The starting design is an 86-residue helical minibinder set against an aldehyde-activating protein from Rhodobacterales.

Target sequence: MITLTGACLCGAVTFTHAAPEKLVRCNCAACRRYGALWAHGPLDAIRIRADGPLIRYTRADLDGPEDGGLVFVSCATCGVTTHWEPATPQGDAPYMAVNGALGEPDVQAALPLRHFDGAESWTFTD

Starting binder sequence: GEERLVEELRRLPPEERERVLRGIAQMFRMAMMSGDIEYFIREYKRMIADRPRLAELLEAYMRELYEERSRALYEQFREFLRRVRQ

Co-folded model of the target and the binder:
């Protein structure tokens, strides 16, 4: 069992994922711009601590029904994107993701890396 | 069972019905983006496995929203739904 801990550059926003199984690299327009390696999980496996101001961007770049589905959260002080969460409640077991690129290199190396083609096919390529 | 659930959805104001269907569709998007497919198949089976009318309503909803805008997403939904109903 691997625990993934990470922080933004200035340390004001931190997270712990108690049981990540993999990291996901998505090539869609948002994910490639954030440079993120997503570790998904249910909310009860993830803890976020924010000791400073946050930037929340509700996704609106799709010009369609997917707009407003996810909120990308970044530290307002240093600009680093730490996680996303769904914009609306997802029932009893909401899912979210933390940015594993902010984790220690040895923890990143220990987790399987999967590639998701969110830009076109909506499938994992590996 | 299913007829009661479908009838309750029909009775909702259109905005409320849309909100419910959109929430269910968002769970599918979470399944695809996360790759945690088995988790979400279990969640959907609890909801729709013995309810083919509800599955048809969800498929029609996804077609209306996505077929022209993202054929790939719509086809993945159809395959996902097939696995849920097995």
């Amino acid at each position: 069992m691997i625990t993934l801990t990470g922080a933004c550059l200035c340390g004001a926003v931190t997270f712990t994922h108690a049981a990540p199984e993999k990291l996901v690299r998505c090539n869609c327009a948002a994910c490639r711009r954030y440079g993120a390696l997503w570790a998904h999980g249910p909310l009860d496996a993830i803890r976020i601590r924010a000791d400073g101001p946050l930037i929340r961007y509700t996704r609106a770049d799709l010009d369609g029904p997917e707009d407003g589905g996810l909120v990308f959260v970044s530290c307002a002080t240093c600009g680093v994107t730490t996680h996303w969460e769904p914009a609306t409640p997802q029932g009893d077991a909401p899912y979210m993701a933390v940015n594993g690129a902010l984790g220690e290199p040895d923890v990143q190396a220990a987790l399987p890396l999967r590639h998701f083609d969110g830009a076109e096919s909506w499938t994992f390529t590996d | 069972g299913e007829e009661r659930l479908v009838e309750e959805l029909r009775r909702l104001p259109p905005e409320e019905r849309e909100r419910v269907l959109r929430g269910i569709a968002q769970m599918f998007r979470m399944a695809m983006m996360s790759g945690d497919i088995e988790y979400f198949i279990r969640e959907y089976k609890r909801m729709i496995a013995d309810r083919p009318r509800l599955a048809e309503l969800l498929e029609a909803y996804m077609r209306e929203l996505y077929e022209e805008r993202s054929r790939a997403l719509y086809e993945q939904f159809r395959e996902f739904l097939r696995r849920v109903r097995q």

Every complex here is a computed model, and every binding outcome is a prediction rather than a measurement.

The binder's helix 2 supplies much of the interface. Its Met30, Met32 and Met33 lie against a largely aromatic target surface formed by Leu70, Trp84, Pro86, Phe116 and Trp122. In the next loop, binder Asp36 forms a salt bridge with target Lys22 and a hydrogen bond with target Tyr95. Helix 3 also meets Tyr95, helix 4 rests on target Pro65 and Glu66, and helix 5 reaches Trp122. This design is the current lead as the trials begin.

## Trial 1: L73Q

The modeled interface of L73Q is likely as good as that of the current lead. In helix 5, the binder's new glutamine lies against target Trp122 as leucine did, and binder Gln76 joins it. The site appears to tolerate a polar side chain, but the mutation is not kept.

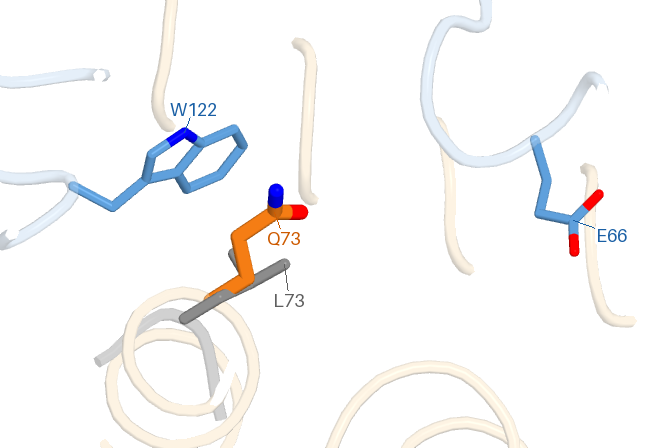
L73Q near target Glu66 and Trp122, with the old side chain gray, the new one orange and target residues blue. Each close-up shows one of several predicted models, with close polar atoms joined by dashes; the description keeps to bonds found in a majority of the models.

## Trial 2: I37P+Y61F+L73R

With I37P+Y61F+L73R in place, predicted binding is weaker than for the current lead. Binder Arg73 keeps the Trp122 contact and adds a salt bridge to target Glu66, but binder Met33 leaves Trp122 and the Asp36 salt bridge breaks. Positions 37 and 61 make no steady target contact. Proline may disturb helix 3 beside Asp36, though no mutation is isolated.

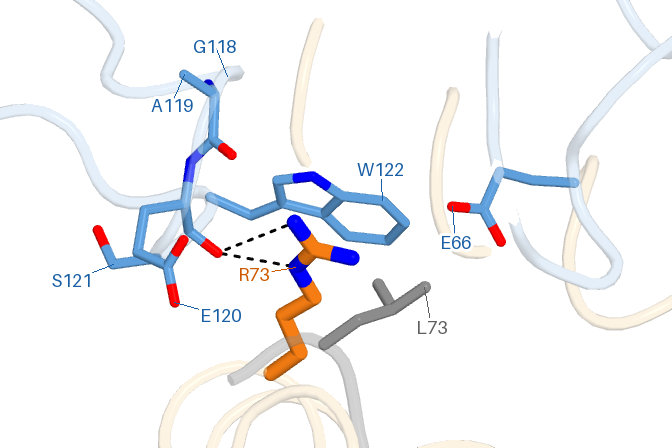
L73R with target Glu66, Ala119, Glu120 and Trp122.

## Trial 3: R29Y

The R29Y variant is predicted to bind about as well as the current lead. This helix 2 position trades target Glu66 for Trp122, a reasonable partner for an aromatic ring. The pose shifts, and binder Leu65 and Leu73 lose their packing, so gains and losses may cancel.

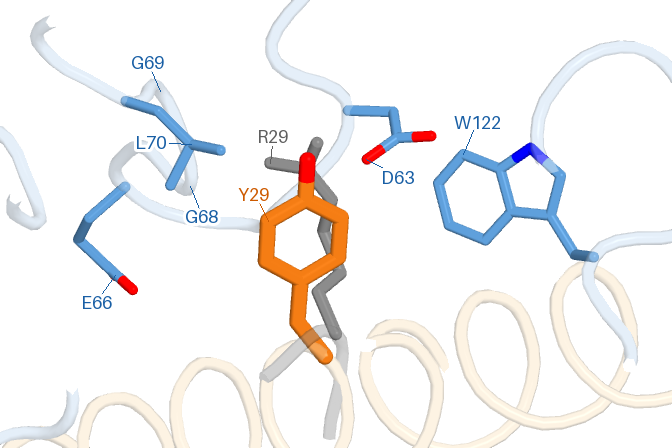
R29Y with target Glu66, Leu70 and Trp122.

## Trial 4: S70N

The prediction places S70N above the current lead. Neither serine nor asparagine, in the binder loop before helix 5, touches the target steadily, so the contacts do not explain the gain. S70N is carried forward.

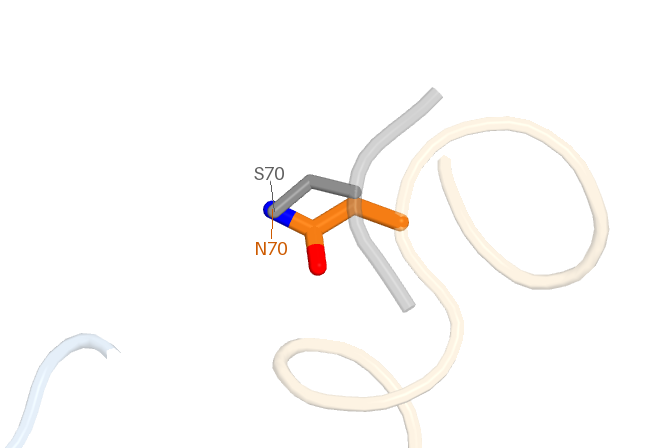
S70N, with no target residue close enough to draw.

## Trial 5: E43R+L65F+R69P

The computed interface of E43R+L65F+R69P is likely worse than that of the current lead. Arg43 in binder helix 3 gains hydrogen bonds to the backbone of target Gln90 and Ala93. However, the pose shifts, and binder positions 65, 66 and 69 all leave target Pro65. Proline also lacks the side-chain donor that Arg69 can offer the backbone of target Asp63. These losses plausibly outweigh the new bonds.

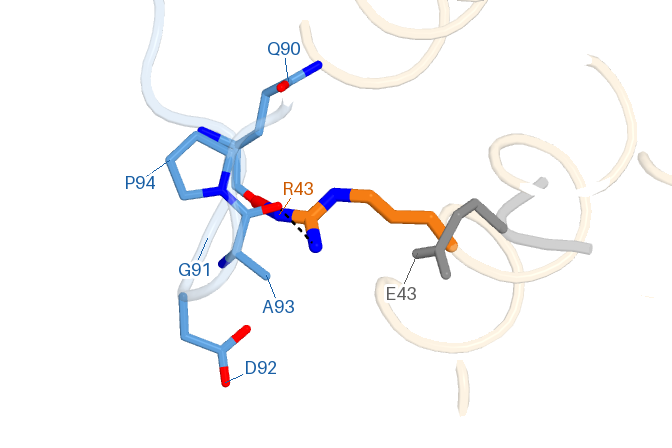
E43R beside the target stretch from Gln90 to Pro94.

## Trial 6: Q26N+M30I+Q76R

With Q26N+M30I+Q76R, modeled binding is stronger than for the current lead. In binder helix 2, Gln26 only grazed the target, whereas the shorter Asn26 hydrogen-bonds to target Thr88 and the Gly69 backbone. Branched Ile30 exchanges target Pro86 for Leu70 while keeping Trp84 and Tyr95. In helix 5, the long Arg76 turns a glancing contact into packing against target Trp122 and Thr123, and bonds to the Ser121 backbone. Any of these could contribute, and all three are carried forward.

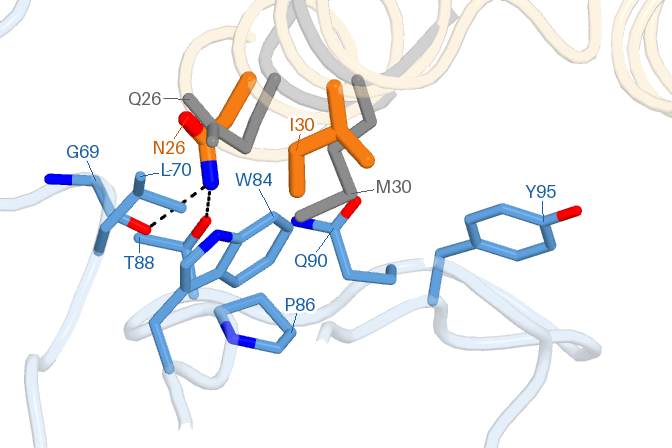
M30I and Q26N with target Gly69, Leu70, Trp84, Thr88 and Tyr95.

## Trial 7: M33T+D36Q+R69K

The M33T+D36Q+R69K variant is predicted to be a far worse binder than the current lead. The smaller Thr33 no longer reaches target Leu70, and Lys69 slips off target Pro65. Neutral Gln36 hydrogen-bonds to target Glu21 but gives up the Lys22 salt bridge and the Tyr95 hydrogen bond. Losing that anchor may account for much of the drop.

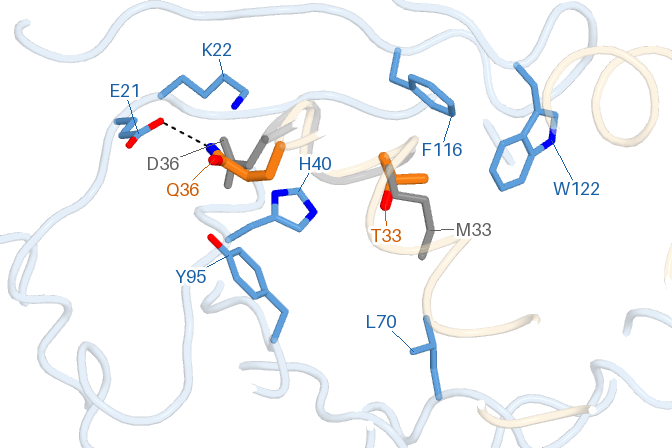
M33T and D36Q with target Glu21, Lys22, Leu70, Tyr95 and Phe116.

## Trial 8: R29H+G35W

Modeling ranks R29H+G35W far below the current lead. Binder Arg29 had contacted target Glu66 and Trp122, while Gly35 sat near target Lys22 and Phe124. The variant cannot be placed reliably, so its contacts are unknown. One possibility is that the loop after helix 2 needs glycine's small size or backbone freedom.

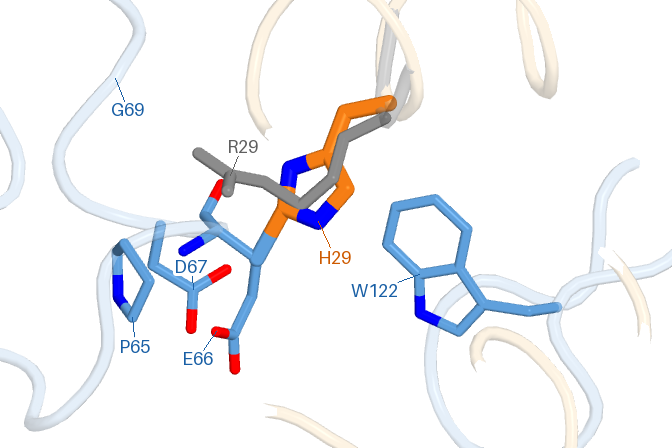
R29H with target Pro65, Glu66 and Trp122.

## Trial 9: M33T+R69Y

The predicted interface of M33T+R69Y likely matches that of the current lead. Binder Thr33 again loses target Leu70, while the broad ring of Tyr69 covers target Gly64, Pro65 and Glu66. Either threonine costs little or tyrosine compensates, which suggests that M33T alone does not explain trial 7. Neither mutation is kept.

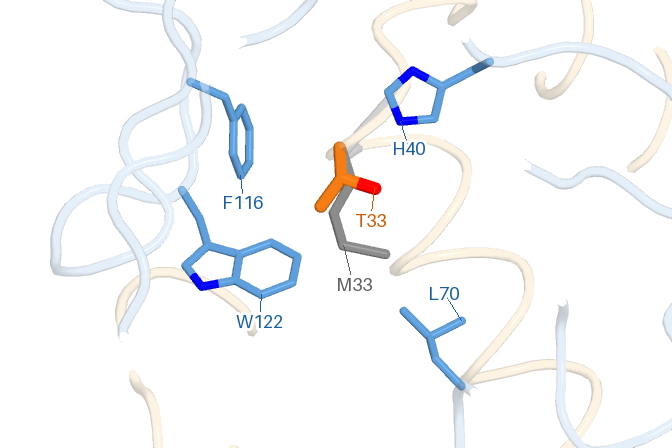
M33T with target His40, Leu70, Phe116 and Trp122.

## Trial 10: Y39I

With Y39I in place, expected binding is about the same as for the current lead. Tyr39 in binder helix 3 leaned on target Tyr95, which isoleucine hardly reaches. This contact seems dispensable, perhaps because other binder residues also surround Tyr95. The tyrosine stays.

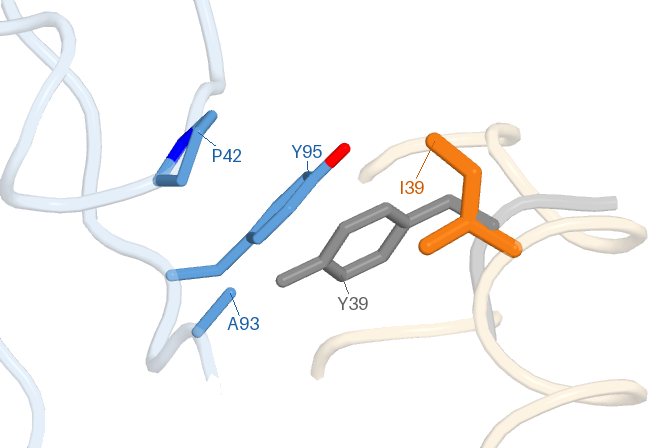
Y39I with target Pro42, Ala93 and Tyr95.

## Trial 11: N26S+F40M+A72N

The N26S+F40M+A72N variant is modeled as a worse binder than the current lead. Ser26, probably too short, loses the hydrogen bonds to target Gly69 and Thr88. Met40 in helix 3 lacks phenylalanine's contact with target Tyr95, and binder Tyr66 and Arg69 leave target Pro65. A new bond from Asn72 in helix 5 to the backbone of target Glu120 apparently cannot compensate.

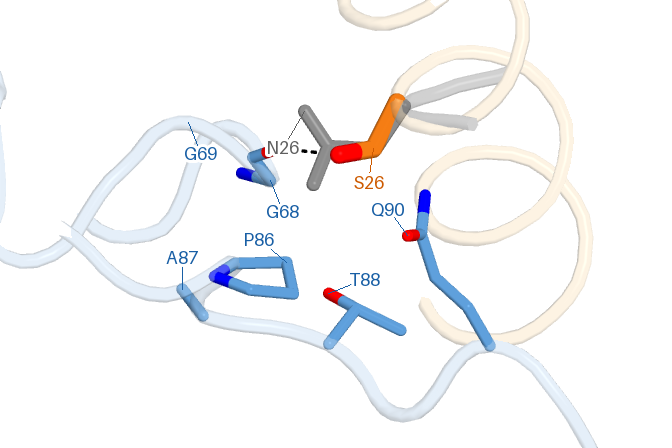
N26S with target Gly69, Thr88 and Gln90.

## Trial 12: E3R+L81M

The calculation places E3R+L81M above the current lead. These binder positions, in helices 1 and 5, have no steady target contact before or after. Elsewhere, hydrogen bonds from binder Met27 to target Gln90 and from binder Arg29 to target Glu66 disappear. The contacts leave the improvement unexplained, and both mutations are carried forward.

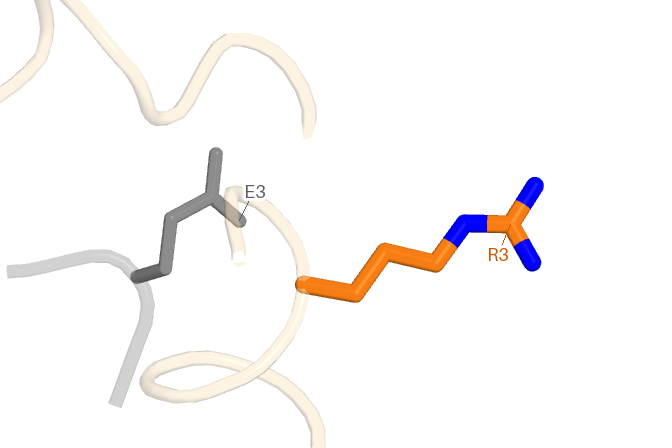
E3R, with the old binder laid onto the new pose and no target residue near enough to draw.

## Trial 13: R29T+M33Y

The modeled interface of R29T+M33Y is likely poorer than that of the current lead. Both helix 2 positions keep their target partners: Trp122 for Thr29, and Leu70, Phe116 and Trp122 for Tyr33. Although new hydrogen bonds form elsewhere, binder Asn26 loses its bond to target Gly69, and binder Ala72 and Arg76 lose some packing. The bulky, rigid tyrosine may alter how its neighbors sit.

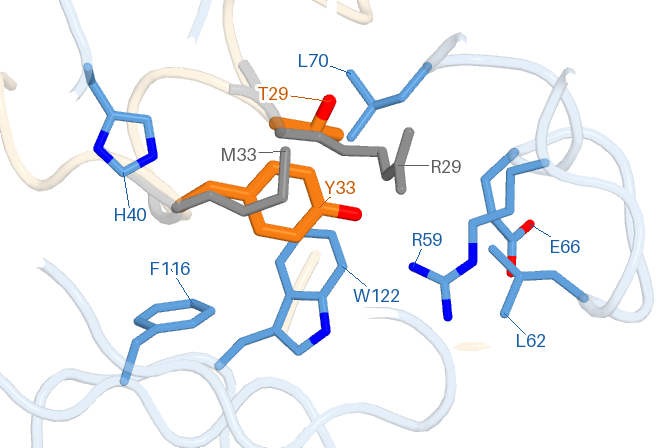
M33Y and R29T with target Glu66, Leu70, Phe116 and Trp122.

## Trial 14: M27Q+A60E+L65R

With M27Q+A60E+L65R, predicted binding is about equal to that of the current lead. Binder Gln27 rests against target Gln90 as methionine did. In helix 4, position 60 remains out of contact, and Arg65 gives up leucine's contact with target Pro65, suggesting that this contact is not essential. The mutations are set aside.

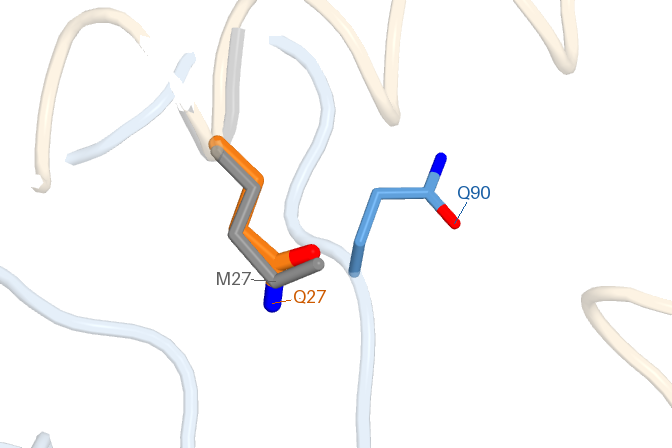
M27Q beside target Gln90.

## Trial 15: M32F

The M32F variant is expected to bind about as well as the current lead. Phenylalanine in helix 2 takes over methionine's contact with target Trp122, while binder Met27 leaves target Gln90. Either hydrophobic side chain seems to suit the tryptophan, and Met32 stays.

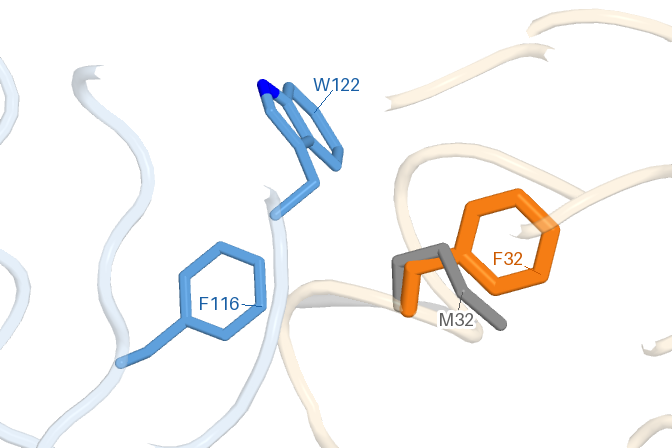
M32F with target Phe116 and Trp122.

## Trial 16: M27I+I30M

The prediction puts M27I+I30M below the current lead. Binder Ile27 only skims target Gln90, and restoring Met30 swaps target Leu70 back for Pro86. Binder Asn26 also loses its hold on target Gly69. This fits a role for Ile30 in seating helix 2, although M27I could equally be responsible.

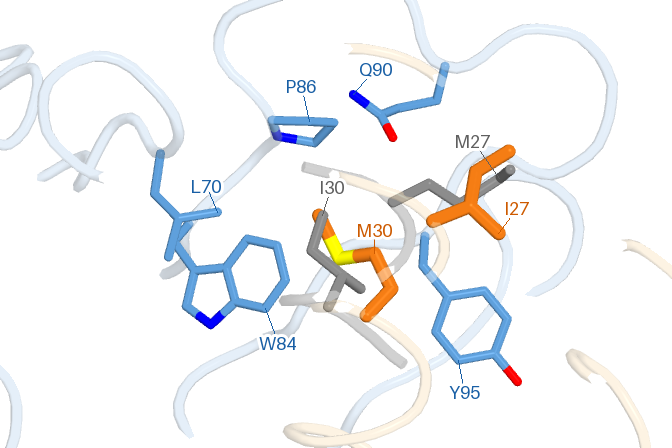
I30M and M27I with target Leu70, Trp84, Pro86, Gln90 and Tyr95.

## Trial 17: M33I+F40Y

The computed interface of M33I+F40Y is likely worse than that of the current lead. Binder Ile33 meets target Trp84 in place of Leu70, and Tyr40, with its added hydroxyl, keeps only a faint contact with target Tyr95. Binder Asp36 loses its salt bridge to target Lys22. Either mutation might unsettle this region.

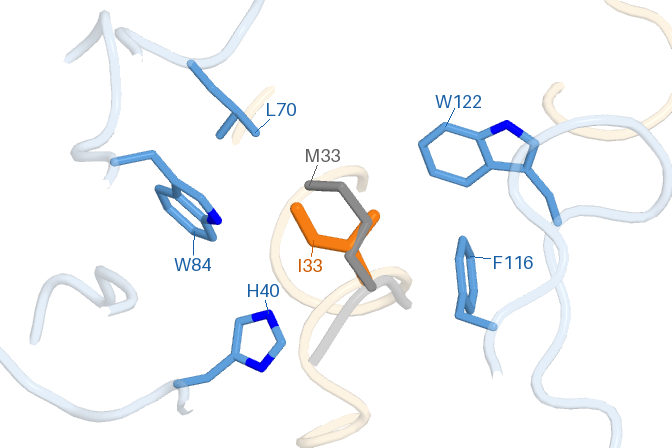
M33I with target Leu70, Trp84, Phe116 and Trp122.

## The resulting design

The best design is the one from trial 12, carrying E3R+Q26N+M30I+S70N+Q76R+L81M. It is predicted to bind far better than the starting design, and its interface is modeled with confidence.

Final binder sequence: GERRLVEELRRLPPEERERVLRGIANMFRIAMMSGDIEYFIREYKRMIADRPRLAELLEAYMRELYEERNRALYERFREFMRRVRQ

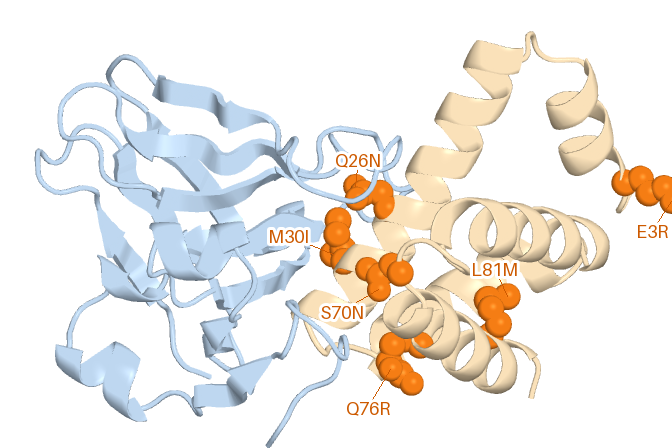
The whole final complex, with the target pale blue, the binder pale orange and side chains that differ from the start as orange spheres.

The predictions favor a hydrophobic face on binder helix 2, with Ile30 against target Leu70, Trp84 and Tyr95, methionine or phenylalanine at position 32 against Trp122, and flexible Met33 across Leu70, Phe116 and Trp122.

They also favor short polar anchors on either side of that face: binder Asn26 bonded to the backbone of target Gly69, and binder Asp36 paired with target Lys22. Every variant seen to lose either link has weaker predicted binding, though each carries several mutations. Further out, the favored design sets Phe40 against target Tyr95, Arg69 against target Pro65, and Arg76 along target Ser121 to Thr123.

Binder positions 29, 39 and 73 each tolerate a single substitution. The changes to avoid, all judged in combinations, are chiefly neutralizing Asp36 and putting a bulky residue at Gly35, followed by proline at 37 or 69, serine at 26, tyrosine or isoleucine at 33, and replacing Phe40. Overall, the predictions favor preserving the central packing and its polar anchors over adding hydrogen bonds at the rim.